A binder for this site on the nucleotidyltransferase-like protein from Sulfurirhabdus autotrophica faces a mixed chemical problem. Leucine and valine lie beside glutamine and lysine on the target's strands, with aromatic and polar residues in nearby loops, so the binder has to cover greasy surface without stranding groups that need water or a hydrogen bond.

Target sequence: MRERIAQLAARMIAQDGMQDYSLAKRKAARQLGVNEIHSLPGNREIEQAIRAYQDMYQKNDHLIQLQLLRKAAYSYMRLLEKFNPYLVGPVLNGSASWNSDVNIQLATENVKEVELFLLARKIPYQSAIKRIKVGIEQHEIPVYKLLEDGVVIELAVVSPSFMHAMPKASAGGEALERAKVCQVALLIEQVE

Starting nanobody (VHH): QVQLVESVGGLVQPGDSLRLSCAASGPTSRIKMYAWFRQVPGKEREFVSHINWDGDTNYADSVEGRFTISRDSAKRTVYLQMNTLAPEDTAAYYCAAGLIDIDQPPRREWYVSWGQGTLVTVSS

This is the structural model for those sequences.
């Protein structure tokens, strides 16, 4: 019974915005038909229940946000299909949060064509250069950053040979390091 | 998720100075730039100034030389020092945060988080 009171009080605090622990646990006890003052949880028990509630709520928000990011990635990958797009990074591997970037690599030699494509469609972008070392060689990679509904979409334009020099999977070979549009579509469908 | 809260503005005389502050909270590590915008009621929100992660600044022509944007990373606070205020500077001032370091003409669409705004009135 103490645990049920603590869980209900934690919901009142975390979901409904109640700030007074003493009030929340008394209201919770009344709703559960408990009048015994010795049955009330302590403030530590309430805090633990709040954290458990927030962890479960965060998991649900994580899945919703990941799905939204993957759908945004899919949409841009379809738009940019002629440039051989690959999804990489946290949105692919599932570690993305609500504030993660969508990272897309475009496998093409024609950097100017990518820029002209964005201009022709009036898609606002910011260009930048990313410098990456591979062994002793330093490479400059053109990057185009887009903003879509508060999400940063980063388009990195890499040569096809540079793309093939990078690992397809993480060490151990258990997870993809990059995904084609069809693989992204499958990831979206598995959740829905 | 980043929350921005501006300091209280004020009523001042022409030629006066005023300093606005904007406190940022939440996941601020991804912010690449902060900006100030202002809006006269019935008009579009206009750019005033921005500061990027590296400390580079840019100003609207109408305020350059009079206004200074600065940042205190330890306090997660952005400042706008407004000197030589004129009646034309009367507006609601908004703090904004962006995730992309831009070098193009500053537009409000590049910013993802906004304060609620604070009124600055310069008497005529």
């Amino acid at each position: 019974m103490r645990e049920r009171i603590a869980q209900l009080a934690a919901r009142m605090i975390a979901q409904d915005g109640m700030q007074d622990y003493s009030l929340a646990k008394r209201k919770a006890a009344r709703q559960l038909g408990v009048n015994e003052i010795h049955s009330l949880p302590g403030n530590r028990e309430i805090e633990q229940a709040i954290r458990a509630y927030q962890d479960m709520y965060q998991k649900n928000d994580h899945l919703i946000q990941l799905q939204l990011l993957r759908k945004a990635a899919y949409s841009y990958m379809r738009l940019l299909e002629k440039f051989n797009p690959y999804l990489v990074g946290p949105v692919l591997n599932g570690s993305a949060s609500w504030n993660s970037d969508v990272n897309i690599q475009l496998a093409t030699e024609n950097v100017k064509e990518v820029e002209l494509f964005l201009l022709a469609r009036k898609i606002p972008y910011q260009s930048a250069i990313k410098r990456i070392k591979v062994g002793i060689e330093q490479h400059e990679i053109p990057v185009y950053k887009l903003l879509e509904d508060g999400v940063v979409i980063e388009l990195a334009v890499v040569s096809p040979s540079f793309m093939h020099a990078m690992p397809k999977a993480s060490a151990g070979g258990e997870a993809l390091e990059r995904a084609k549009v069809c693989q992204v579509a499958l990831l979206i469908e598995q959740v829905e | 998720q980043v929350q921005l809260v501006e300091s209280v503005g004020g009523l001042v005389q022409p030629g006066d100075s005023l300093r606005l502050s904007c406190a940022a909270s939440g996941p601020t590590s991804r912010i690449k730039m902060y900006a100030w915008f202002r809006q006269v009621p019935g008009k579009e929100r206009e750019f005033v100034s921005h500061i990027n992660w590296d400390g580079d600044t840019n100003y609207a022509d109408s305020v350059e030389g009079r206004f200074t944007i600065s940042r205190d990373s330890a306090k997660r606070t952005v400042y706008l020092q407004m000197n030589t205020l004129a009646p034309e500077d009367t507006a609601a001032y908004y703090c904004a945060a962006g995730l992309i370091d831009i070098d193009q003409p500053p537009r409000r669409e590049w910013y993802v988080s906004w304060g609620q705004g604070t009124l600055v009135t310069v008497s005529s």

All structures and outcomes here are computed predictions, with no binding measurements behind them. Residues are numbered sequentially along each chain, not by an antibody scheme. Every change is in the binder, whose recognition loops are CDR1, CDR2 and CDR3.

## Round 1: Positions 99 and 102

In CDR3, Leu99 rests against target Val152 and Ile102 against target Gln126. What happens when p.Leu99Trp and p.Ile102Tyr make both aromatic?

Result: The variant ranks far worse than the start and is dropped. It has no reliable placement on the target. The rings may be too bulky, though either change could be responsible.

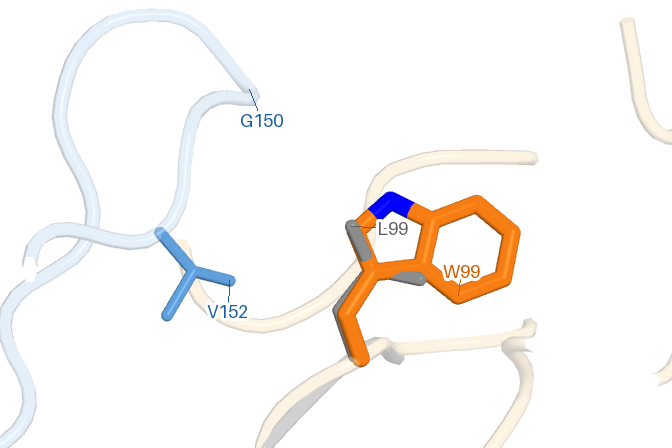
The p.Leu99Trp change overlaid on the earlier pose near target Gly150 and Val152, with the old side chain gray, the new one orange and target residues blue. Each close-up shows one of several predicted models, with close polar atoms joined by dashes; the discussion ignores those that don't recur across predictions.

## Round 2: Position 107

Arg107 in CDR3 makes no consistent target contact. Does p.Arg107Asn, which swaps a long cation for a short amide, matter?

Result: The change is predicted to be helpful and is kept. Asn107 also lacks a steady partner, so contacts do not explain the gain. Loop shape or overall charge may contribute.

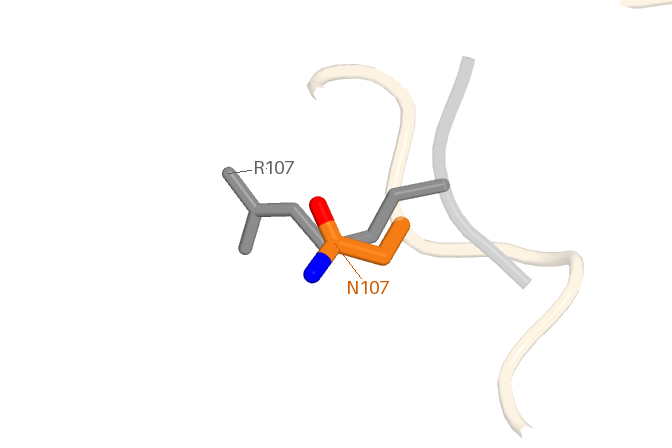
The p.Arg107Asn change, with no target residue close enough to draw.

## Round 3: Positions 103 and 112

In CDR3, Asp103 hydrogen-bonds to target Gln126 through both backbone and side chain, while Val112 touches target Leu147. How do p.Asp103Tyr and p.Val112Met fare?

Result: They rank far lower than the best design so far and are discarded. No dependable complex emerges. Loss of the carboxylate or crowding by either larger residue could be the cause.

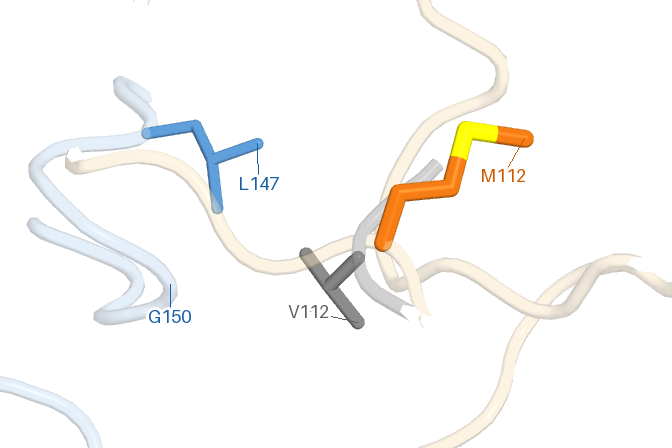
The p.Val112Met change overlaid on the earlier pose, near target Leu147 and Gly150.

## Round 4: Positions 27 and 100

Pro27 in CDR1 touches target Asn99, and Ile100 in CDR3 nestles among target Gln126, Lys145 and Val152. What follows from p.Pro27Thr with p.Ile100Glu?

Result: The pair is predicted to be very harmful and is dropped. The binder's position becomes uncertain. Glutamate could in principle pair with lysine, but burying its charge may cost too much, and losing proline may loosen CDR1.

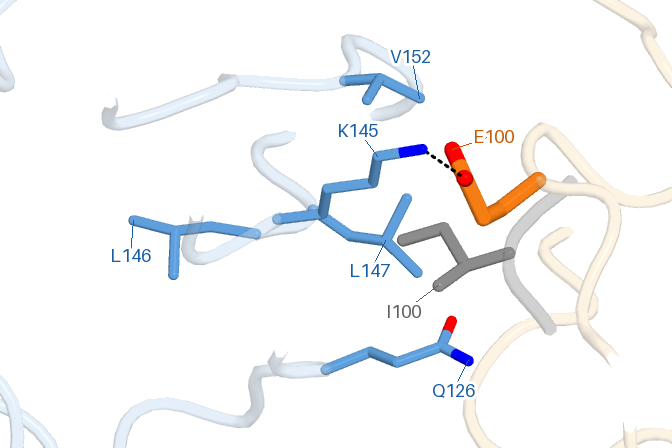
The p.Ile100Glu change among target Gln126, Lys145, Leu147 and Val152.

## Round 5: Position 103

Binder Asp103 hydrogen-bonds to target Gln126. What is the effect of p.Asp103Ser, which offers a hydroxyl instead?

Result: The design ranks worse, so aspartate stays. Ser103 only grazes the glutamine, and the hydrogen bonds are gone. Serine is probably too short, or too weak an acceptor, to replace the carboxylate.

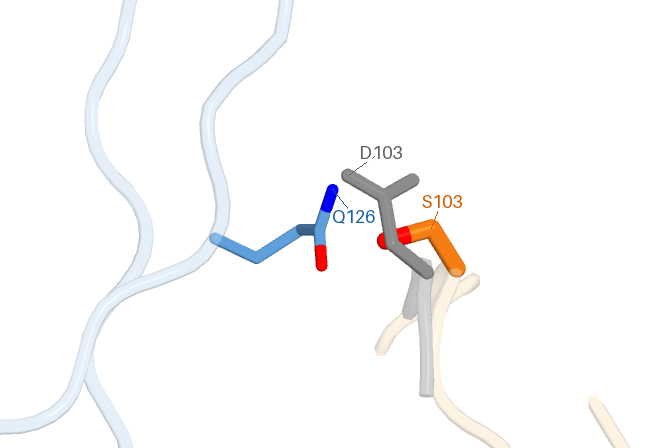
The p.Asp103Ser change beside target Gln126.

## Round 6: Positions 30 and 100

Arg30 in CDR1 touches target Gln19 and Asn99, hydrogen-bonds to the latter's backbone and forms a salt bridge with target Asp101. Binder Ile100 contacts target Gln126, Lys145 and Val152. What do p.Arg30Glu and p.Ile100Leu do?

Result: This variant ranks far worse and is set aside. It cannot be placed with confidence. Glutamate may repel the target aspartate, although leucine's different branching could also matter.

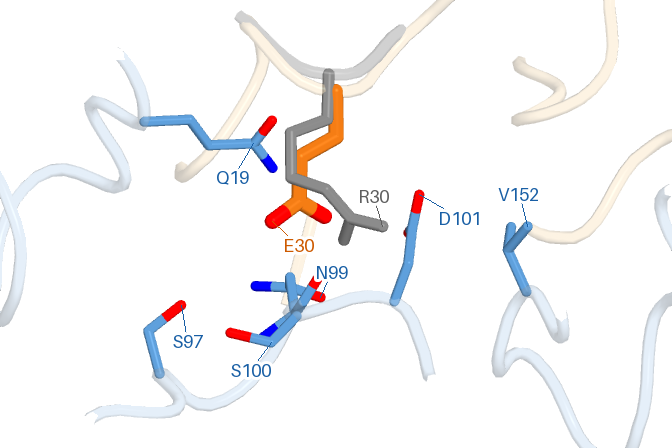
The p.Arg30Glu change overlaid on the earlier pose, near target Gln19, Asn99 and Asp101.

## Round 7: Positions 99 and 100

Binder Leu99 and Ile100 both cover target Val152, and the isoleucine also meets target Gln126 and Lys145. How does the site respond to p.Leu99Gln with p.Ile100Tyr?

Result: The design ranks far lower, and neither change is kept. No clear binding arrangement is predicted. An amide and a broad ring plausibly fit this patch less well than aliphatic side chains.

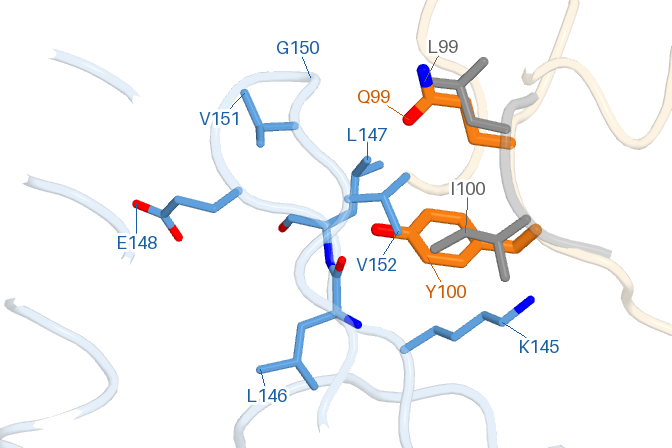
The p.Leu99Gln and p.Ile100Tyr changes overlaid on the earlier pose, near target Lys145, Leu147 and Val152.

## Round 8: Positions 102 and 109

In CDR3, Ile102 leans on target Gln126, and Glu109 just brushes target Leu147. What comes of p.Ile102Val with p.Glu109Gln?

Result: The pair ranks better, giving a new best design so far. Val102 keeps the glutamine contact, and Gln109 settles against target Pro124. A neutral amide may lie more easily on proline's nonpolar ring than a carboxylate does, but the credit cannot be divided.

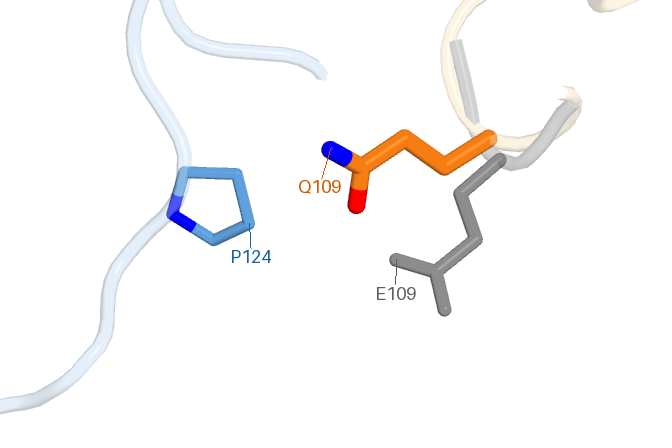
The p.Glu109Gln change beside target Pro124.

## Round 9: Positions 30 and 103

Binder Arg30 now touches target Gly17 while keeping its links to target Asn99 and Asp101. Binder Asp103 lies against target Gln126 and hydrogen-bonds to it. What if p.Arg30Trp and p.Asp103Tyr replace both charges with rings?

Result: The combination is predicted to be very harmful and is rejected. The modelled complex is unreliable, perhaps because neither ring can reproduce the original polar bonds.

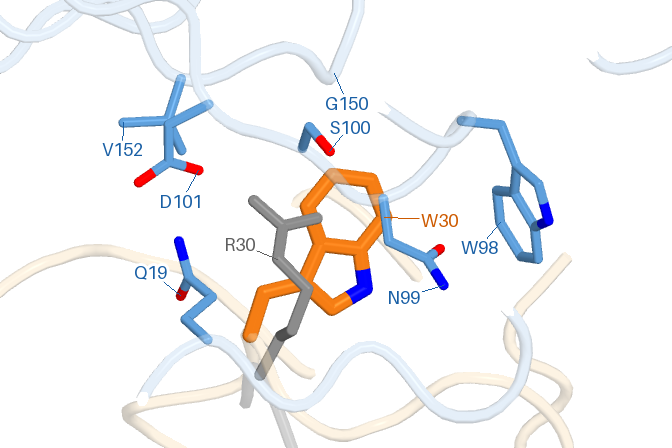
The p.Arg30Trp change overlaid on the earlier pose, near target Trp98, Asn99 and Asp101.

## Round 10: Position 29

Ser29 in CDR1 hydrogen-bonds to the backbone of target Asp16. What does removing its side chain with p.Ser29Gly do?

Result: The change is predicted to be harmless, ranking about the same, and is not adopted. Gly29 bonds to the same target backbone through its own, which may compensate for the lost hydroxyl.

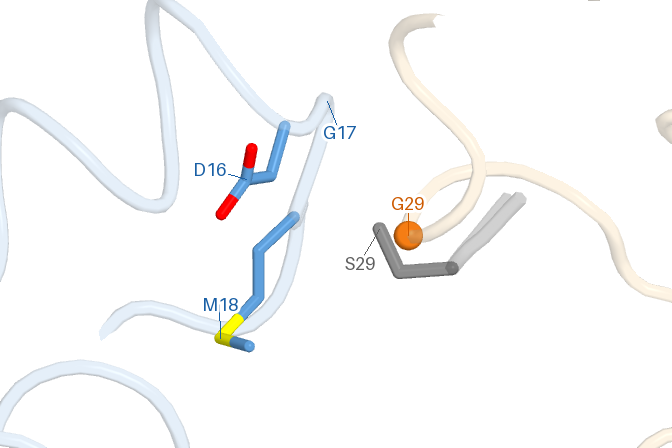
The p.Ser29Gly change near target Asp16, Gly17 and Met18.

## Round 11: Position 107

Binder Asn107 has no regular partner on the target. Where does p.Asn107His rank?

Result: It ranks far lower, so asparagine stays. His107 has no regular partner either, leaving the drop unexplained by contacts. Since asparagine outranks both arginine and histidine, the loop may prefer a compact residue here.

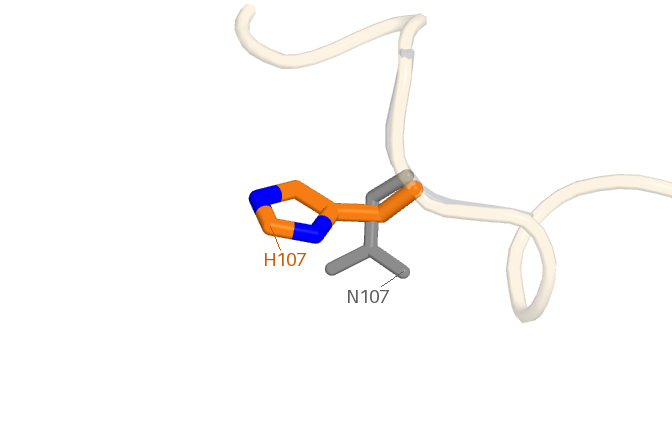
The p.Asn107His change, with no target residue in drawing range.

## Round 12: Position 108

Arg108 in CDR3 does not steadily touch the target. How does the small, nonpolar replacement p.Arg108Val fare?

Result: The ranking is essentially unchanged, and arginine is retained. Val108 makes no lasting contact, and binder Arg30 loses touch with target Gly17 at no evident cost.

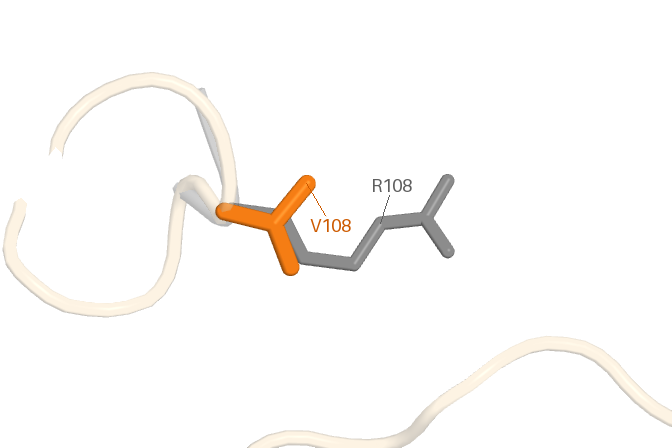
The p.Arg108Val change, with no target residue near enough to show.

## Round 13: Positions 29 and 106

Binder Ser29 bonds to the backbone of target Asp16, while Pro106 in CDR3 has no stable contact. What happens with p.Ser29Gly and p.Pro106Glu together?

Result: The design ranks higher, and both changes are carried forward. Neither new residue steadily touches the target, and binder Arg30 loses target Gly17, so contacts offer no explanation. Because glycine alone is neutral, the gain probably involves Glu106, by itself or together with Gly29.

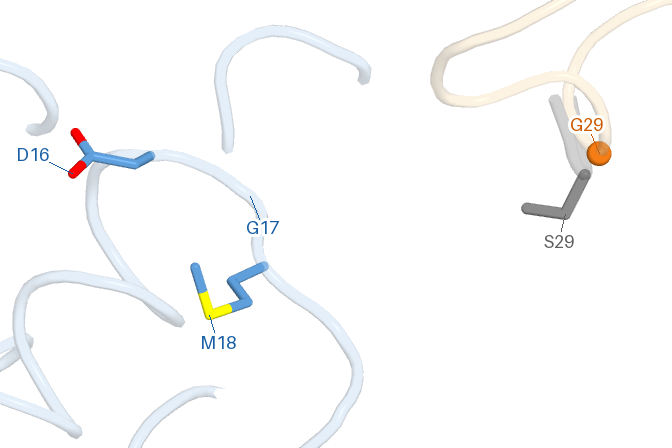
The p.Ser29Gly change beside target Asp16, Gly17 and Met18.

## Round 14: Position 101

The binder's own Asp101, in CDR3, only skims target Gln126. What does the much larger side chain of p.Asp101Trp bring?

Result: The change is predicted to be harmful and is dropped. Trp101 still hardly meets the glutamine, although binder Gly29 gains a backbone hydrogen bond with target Asp16 and binder Ile100 reaches target Leu147. Leaving a large ring exposed may outweigh those additions.

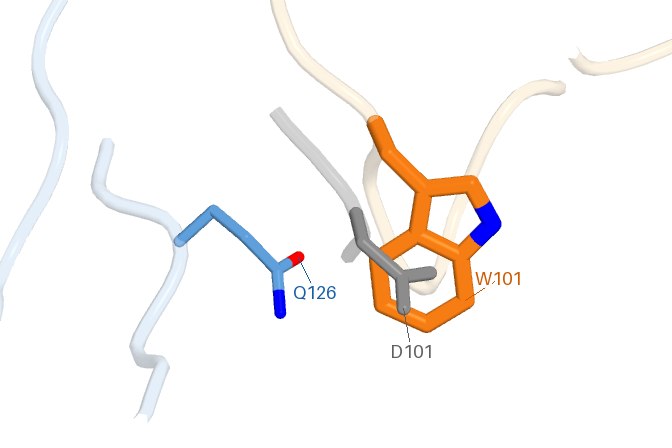
The p.Asp101Trp change near target Gln126.

## Round 15: Positions 100 and 103

Binder Ile100 sits against target Gln126, Lys145 and Val152, and binder Asp103 hydrogen-bonds to that glutamine. How do p.Ile100Thr and p.Asp103Phe compare?

Result: They rank far worse than the best design so far and are discarded. The binder finds no well-defined position. Threonine offers less nonpolar surface and phenylalanine's ring cannot replace the carboxylate's hydrogen bond, so either may contribute.

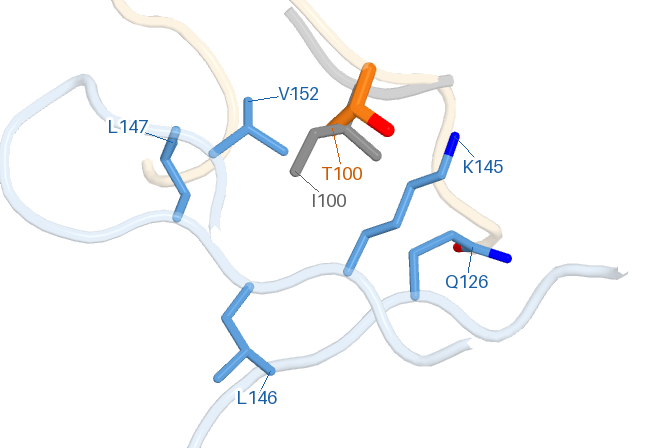
The p.Ile100Thr change overlaid on the earlier pose, near target Gln126, Lys145 and Val152.

## Round 16: Position 53

Trp53 in CDR2 has no persistent target contact. What is the effect of p.Trp53Lys?

Result: The swap is predicted to be harmless but brings no gain and is not kept. Lys53 likewise finds no partner, suggesting that this position lies outside the interface.

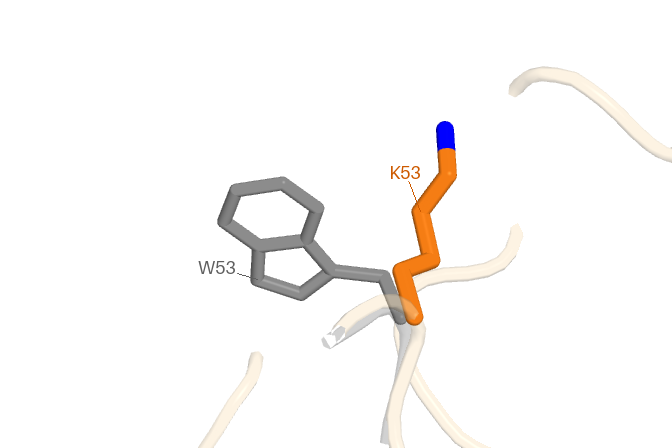
The p.Trp53Lys change, with the old binder overlaid on the new pose and no target residue in range.

## Round 17: Positions 102 and 109

Binder Val102 touches target Gln126, and binder Gln109 rests on target Pro124. What follows from p.Val102Thr with p.Gln109Glu?

Result: The pair ranks lower and is left behind. Thr102 gains a hydrogen bond to the target glutamine, but Glu109 makes only glancing contact with target Pro124 and Leu147. This fits a preference for neutral glutamine at 109, though the threonine may share the blame.

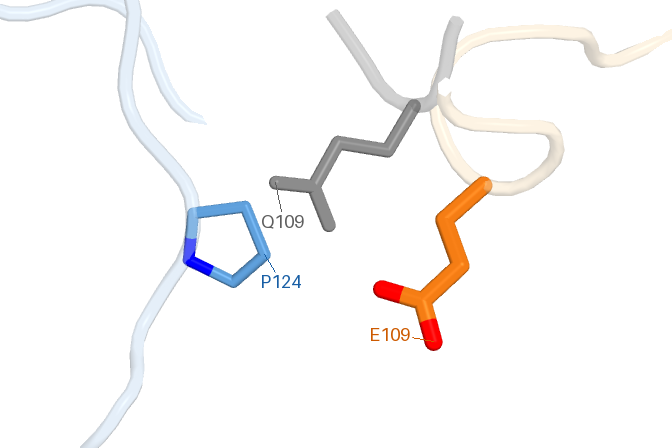
The p.Gln109Glu change beside target Pro124.

## Round 18: Position 108

Binder Arg108 has no steady hold on the target. Does p.Arg108Leu make a difference?

Result: It ranks about level, and arginine stays. Leu108 makes no consistent contact either, so this position appears tolerant, as it does with valine.

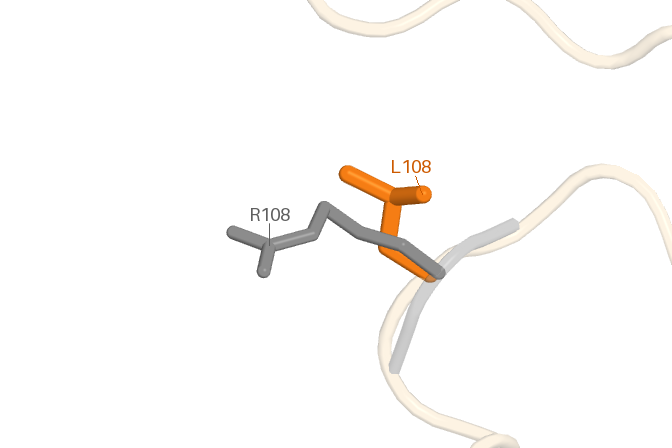
The p.Arg108Leu change, with no target residue close enough to appear.

## What this target wants

The best design overall comes from round 13 and carries p.Ser29Gly, p.Ile102Val, p.Pro106Glu, p.Arg107Asn and p.Glu109Gln. It ranks far better than the start, and its interface is predicted with moderate confidence.

Final sequence: QVQLVESVGGLVQPGDSLRLSCAASGPTGRIKMYAWFRQVPGKEREFVSHINWDGDTNYADSVEGRFTISRDSAKRTVYLQMNTLAPEDTAAYYCAAGLIDVDQPENRQWYVSWGQGTLVTVSS

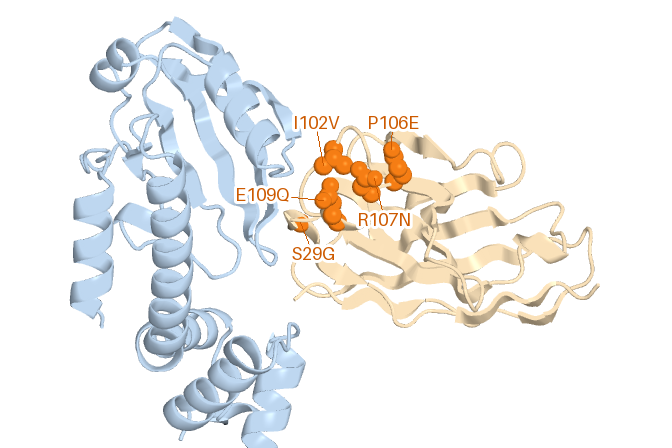
The whole final complex, with the target pale blue, the binder pale orange and side chains that differ from the start as orange spheres.

The predictions favor an interface carried mainly by CDR3. Aliphatic binder residues Leu99 and Ile100 cover target Val152, with the isoleucine also reaching target Gln126 and Lys145. Binder Trp110 lies against target Pro124, Tyr125 and Leu147, flanked by neutral Gln109 on the proline and Val112 on the leucine.

They also favor specific polar partners. Target Gln126 takes hydrogen bonds from binder Asp103, which serine does not replace, with compact Val102 alongside. In CDR1, Arg30 bonds to the backbone of target Asn99, though its earlier salt bridge is absent from the final model, and Pro27 meets target Trp98. Away from direct contact, binder Asn107 is preferred, as is Glu106 together with Gly29, while positions 53 and 108 tolerate the replacements tried.

The predictions argue against histidine at binder position 107 and tryptophan at 101. They also disfavor replacing Arg30, putting aromatic rings at 103, and putting bulky or polar residues at 99 and 100, although these last warnings rest on paired changes.